Target, a bacterial DNA starvation/stationary phase protection protein: MSWTVLPEETAGKVADALQPTLIDLIDLHLLGKQAHWTVVGERFQSVHERLDVLVDAWRLWSDSVAERIVTLGVIPKGRAQDVGDRGAGREFPLAWLADRDAIRLVAERVEVAARKARDSRQTVADLDVISDALLQGIIEGLEEQLWMLRAHLK

Starting design, a 90-residue minibinder: HGDDDDDDDREFRERIFDELARSLEELERAIRDLPSDDPFFRMIARFFLRVARVAARLLRTNDLSPEELARYVEKVTEAVQEYIEFLEDH

Folding the sequences together gives this model.
């Protein structure tokens, strides 16, 4: 069933390139909430509240990425097991997190998500300007978030 | 001393984003007036409009050079127009 202007092969390549970013954004919002619940320490309130702001952005971006995959004629993979197949993300600590540890752990995952989104953008840049523009904006947002998180670790 | 450069860039930026905004409004009307009763096709068209609006908002706040921004915005506008034609043919 075709409901995109892109050729089927091209739409498939673009959707495959978007899928890792969808997974990373879902993972970020889940782990950001986990850290939001368990953070403790001197800067508890500011980190607690900041994490929720970050989580809201990741959730909205994940919906946009998933909807683009759908408009390309592909079923996005966003179930718990799809996120769980990532490998590295399963090791987020199940513990009370000192405020600096919560910031560091989240910043590390934001950095990975930004890097993977930049890799995906290289694939889509000449194939689909809508997906490329979406990724460019998400990358800029993630990198701004990373800068702010790192400023807290000084 | 180049006092017109900033005004020219701002006016150019406004024009390219105004053109994109008009294309998105046209897309919204095309979706409203879709002849198809297929609920999946209608849902896909609404998703495309939503994604295109997100892309447009992200480009407006982007730090791209004026030349790179213009290329992006013009290509997004062209993609929106191509989609409108696709909808009208289906």

The site was mostly helical. It took in a stretch of the target from L60 to T71, another from V129 to E140, and an N-terminal loop carrying W3, T4 and V5. The binder covered it with its second and third helices and the loop between them. All structures and outcomes here came from computational prediction, and real binding may differ.

Each mutant was made from the best design so far, called the parent, and compared with it. Mutations always refer to the binder.

## R50K

R50K left predicted binding about the same and was not kept. In helix 2, arginine had lain against target E67 and formed a salt bridge with it. Lysine did both and also paired with target D63. Either positive side chain appeared to suit this acidic patch.

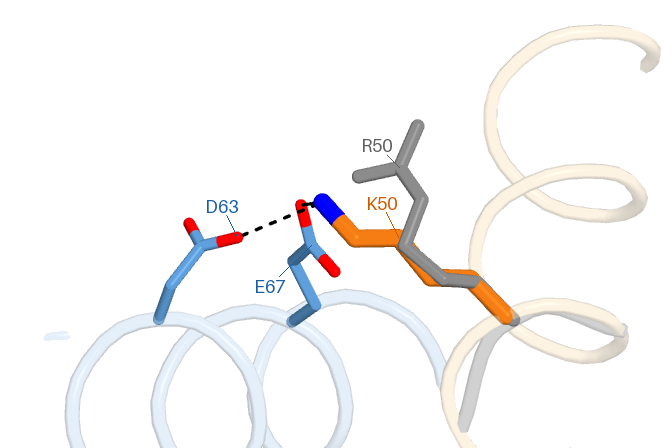
R50K beside target D63 and E67, with the old side chain in gray, the new one in orange and target residues in blue. Dashes in these pictures mark polar contacts in a single prediction; the text follows the consensus of the predictions, so the two can differ.

## V54M

V54M gave a better predicted binder and became the parent. The short valine in helix 2 had only grazed target S64 and L134, whereas methionine settled against both and reached target L60. Its longer, flexible, nonpolar side chain probably filled space that valine had left open.

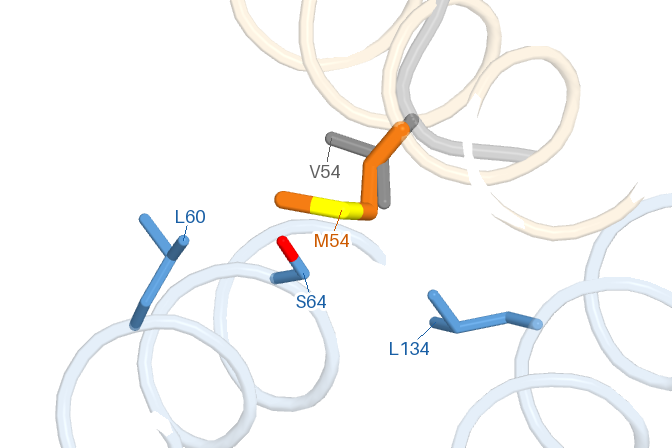
V54M with target L60, S64 and L134.

## D18R, L64M and Y72M

Together, D18R, L64M and Y72M made a better predicted binder, and all three were carried forward. Position 18, in helix 1, had no lasting contact with the target as either residue. In the loop, M64 rested on target Q136, which leucine had only brushed.

In helix 3, Y72 had hydrogen-bonded to target R121 and D132 and lain against V129, D132 and A133. Methionine kept only the A133 contact, and binder A55 now met that residue too. The tyrosine's hydrogen bonds were apparently dispensable in this combination, but the gain could not be assigned to any one mutation.

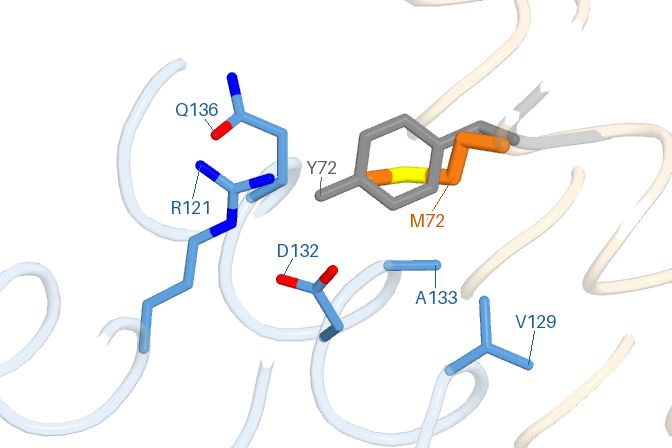
Y72M with target R121, V129, D132, A133 and Q136.

## F40R

With F40R, the design was a far poorer predicted binder, and the parent stayed. F40, in helix 2, had rested against target W3, but the mutant could not be placed on the target with confidence. Trading an aromatic ring for a charged side chain probably removed a nonpolar partner that the tryptophan needed.

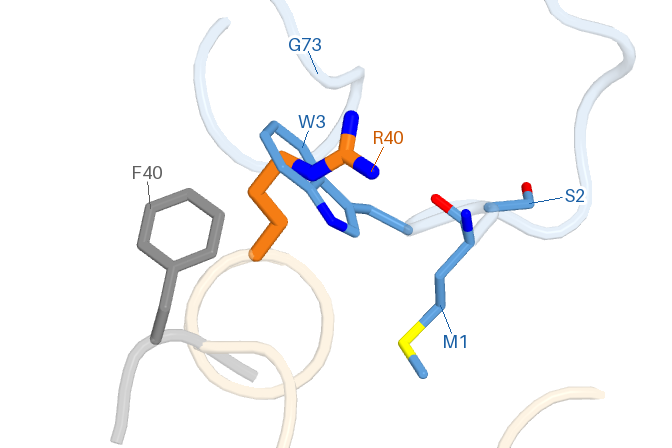
F40R laid onto the parent's pose, near target M1, S2, W3 and G73.

## D6P, F40R and F48Y

The mutant carrying D6P, F40R and F48Y was a far poorer predicted binder and was dropped. It had no reliable binding pose. In the parent, D6 in helix 1 made no stable target contact, while F40 met target W3 and F48, also in helix 2, met target I130. F40R had been enough for such a loss alone, so this said little about the other two mutations.

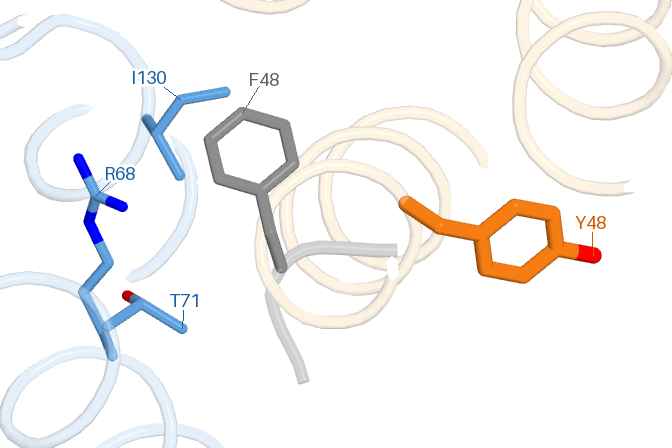
F48Y laid onto the parent's pose, near target R68, T71 and I130.

## M43K, L59A and F86I

Combining M43K, L59A and F86I produced a far poorer predicted binder, which was discarded. The model found no convincing placement for it. In the parent's helix 2, M43 had skimmed target V70 and L59 had leaned on target A133, while F86 in helix 3 had covered target W3, T4 and V5. The added charge or either smaller side chain could have disturbed these largely nonpolar contacts, and their effects could not be separated.

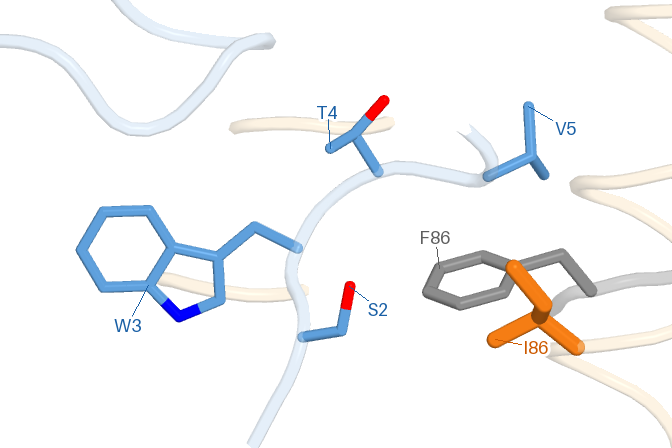
F86I laid onto the parent's pose, near target S2, W3, T4 and V5.

## K75R

K75R was neither a better nor a poorer predicted binder, so lysine was retained. Both residues lay against target V129 from helix 3. The contact probably relied on the hydrocarbon stem that they share.

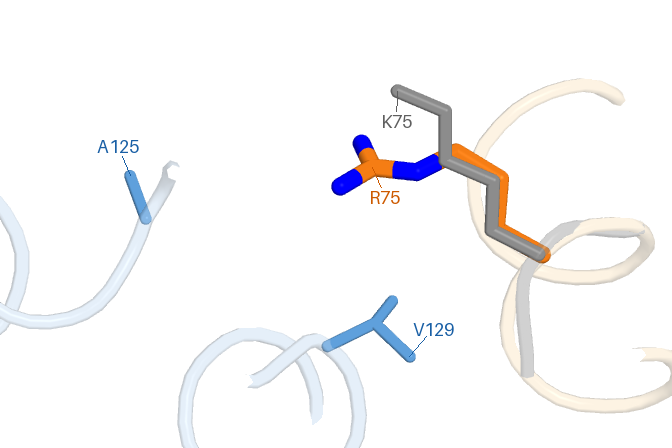
K75R with target A125 and V129.

## F48Y

On its own, F48Y made a comparable predicted binder and was not adopted. Tyrosine kept the ring contact with target I130, and binder M72 picked up target Q136. There seemed to be room for the hydroxyl, which supported F40R as the main cause of the earlier loss with D6P, F40R and F48Y.

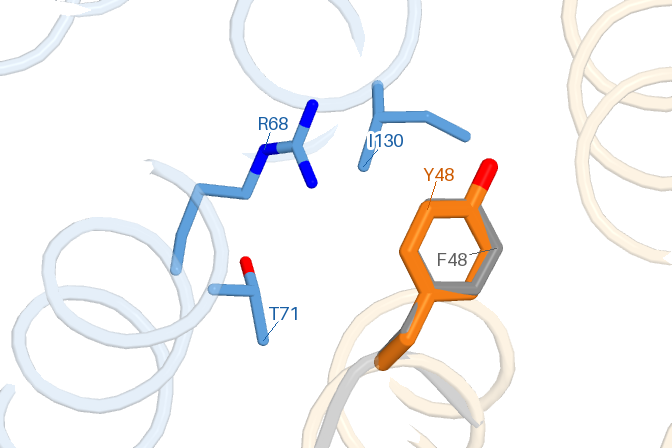
F48Y with target R68, T71 and I130.

## A79V

A79V was a poorer predicted binder and was set aside. Alanine in helix 3 had sat against target I130, and valine touched V129 as well. Binder L58, N62 and V76 gained contacts with target L134, Q136 and V129, respectively, but A55 lost target A133. The added contacts did not account for the decline. The branched side chain may have altered how closely the helices fitted.

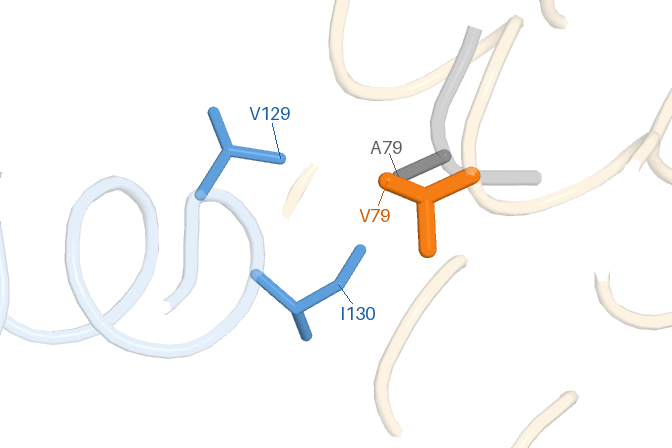
A79V with target V129 and I130.

## M43L

Predicted binding was essentially unchanged by M43L, and the parent stood. Methionine had only just reached target V70, and leucine made no persistent contact. That marginal touch appeared to contribute little.

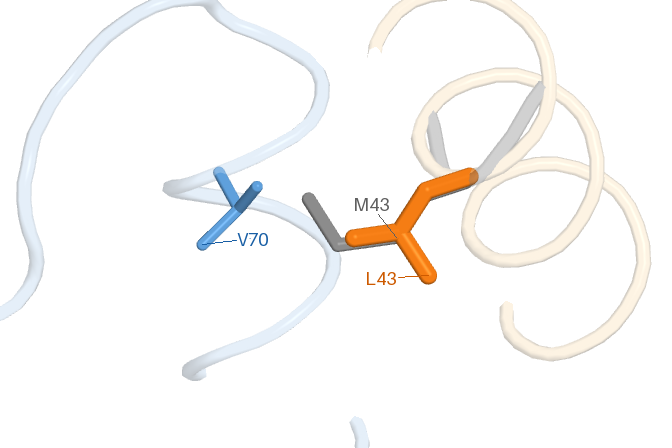
M43L near target V70.

## M54G

M54G yielded a far poorer predicted binder, so methionine stayed. Glycine gave up the parent's contacts with target S64 and L134, and the binder shifted. Binder A55 came away from target A133, and the loop lost both the packing of N62 and the backbone hydrogen bond of D63 with target E140. The predicted order of methionine, valine and then glycine suggested that nonpolar bulk here helped seat the binder, though glycine may also have loosened the helix.

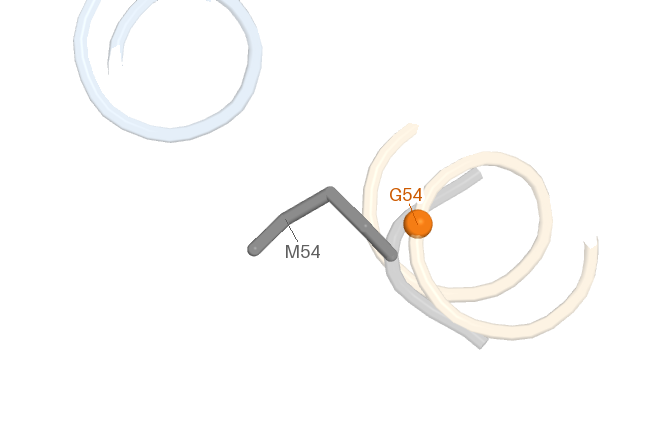
M54G, with the parent laid onto the new pose and no target residue close enough to be drawn.

## A55V

A far poorer predicted binder came from A55V, which was not kept. In the parent, this helix 2 alanine sat directly against target A133, and with valine no trustworthy pose emerged. Two facing alanines let helices approach closely, and there was probably no room for a branched side chain.

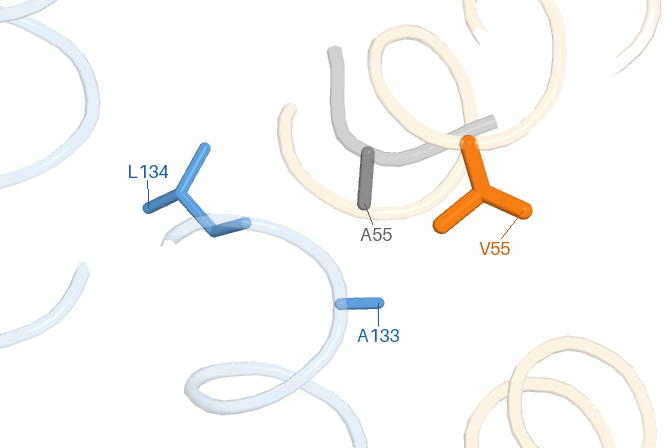
A55V laid onto the parent's pose, near target A133 and L134.

## V51E, A55V and A79W

V51E, A55V and A79W together gave a far poorer predicted binder, and none was carried forward. The mutant's placement was uncertain. In the parent, V51 in helix 2 had lain against target E67 and R68, A55 against A133, and A79 against I130. Glutamate might have been repelled by E67, and tryptophan might have crowded I130. However, A55V alone had already done comparable harm, so neither explanation was tested.

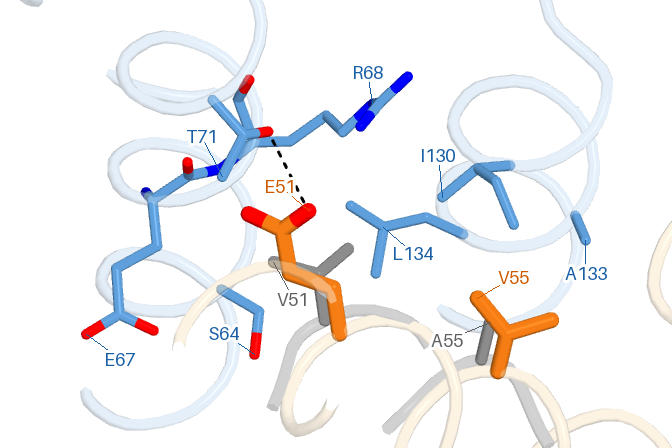
V51E and A55V with target S64, E67, R68, T71, I130, A133 and L134.

## A79G

A79G made the design a far poorer predicted binder, and alanine was retained. Glycine lost the contact with target I130. Farther along helix 3, binder E82 lost target V5 and F86 lost target T4. Since valine had also fallen short, alanine seemed the best fit, perhaps also because it favors a helix more than either replacement does.

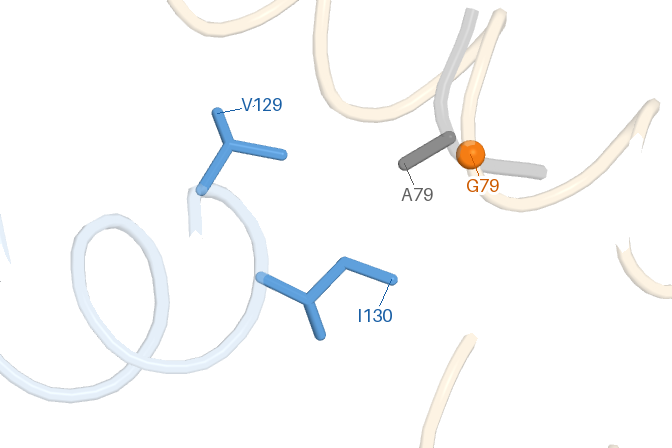
A79G near target V129 and I130.

## M64K

The M64K mutant was a poorer predicted binder and did not replace the parent. Methionine in the loop had rested on target Q136, whereas lysine only brushed target E140 and formed no salt bridge. Binder M72 took up a contact with Q136, apparently without making up the loss. Packing at position 64 seemed more useful than a positive charge near an acid.

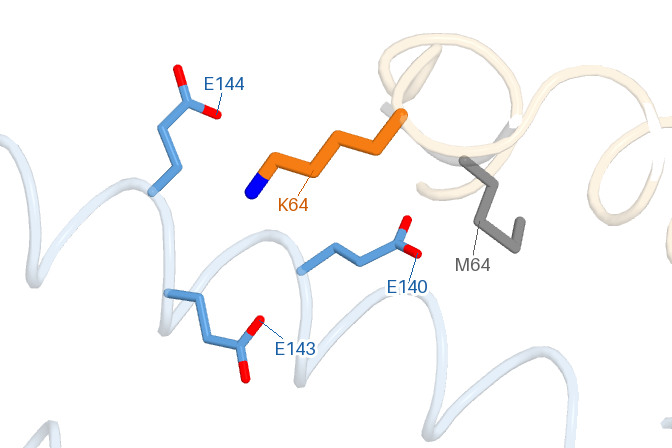
M64K, with the parent laid onto the new pose, near target E140, E143 and E144.

## I44Q, F47S and F86L

Changing I44Q, F47S and F86L at once resulted in a far poorer predicted binder, and the parent was kept. In helix 2, I44 had lain against target V70 and T71. Glutamine met W3 and V70 instead and hydrogen-bonded to the V70 backbone. F47 had covered target E67 and V70, but serine only grazed E67 and T71. L86 kept target T4 and V5 but lost W3.

Elsewhere, binder L58 gained target L134, while A55 lost A133 and E82 lost V5. The new hydrogen bond probably could not offset the reduced nonpolar packing, although no mutation could be singled out.

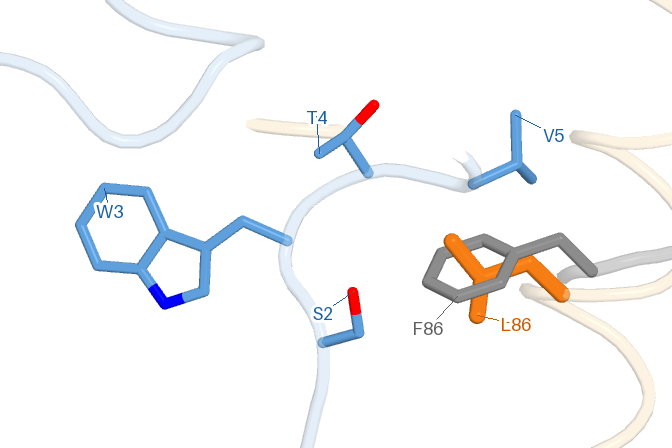
F86L with target S2, W3, T4 and V5.

## The final design

The best design carried D18R, V54M, L64M and Y72M: HGDDDDDDDREFRERIFRELARSLEELERAIRDLPSDDPFFRMIARFFLRVARMAARLLRTNDMSPEELARMVEKVTEAVQEYIEFLEDH

It was a far better predicted binder than the start, and its interface was modelled with confidence.

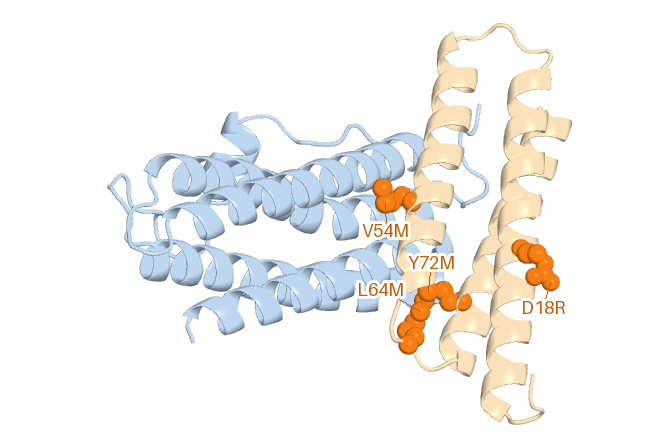
The final complex, with the target in pale blue, the binder in pale orange and the side chains that differ from the start as orange spheres.

The predictions favored a mostly nonpolar binder face with side chains sized to each spot. The clearest preferences were a long methionine at position 54 against target S64 and L134, and alanines at 55 and 79 against target A133 and I130. They also favored F40 against target W3 and methionine over lysine at 64, beside target Q136. Binder I44 and F47 over target V70, L59 on A133 and F86 on the N-terminal loop looked worth keeping, though they were changed only in combinations.

There was more freedom elsewhere. Arginine or lysine served at 50, facing target D63 and E67, and at 75, against target V129. Position 48 accepted phenylalanine or tyrosine against target I130, and 43 accepted methionine or leucine. The predictions argued against arginine at 40, glycine at 54 or 79, and valine in place of either closely fitting alanine.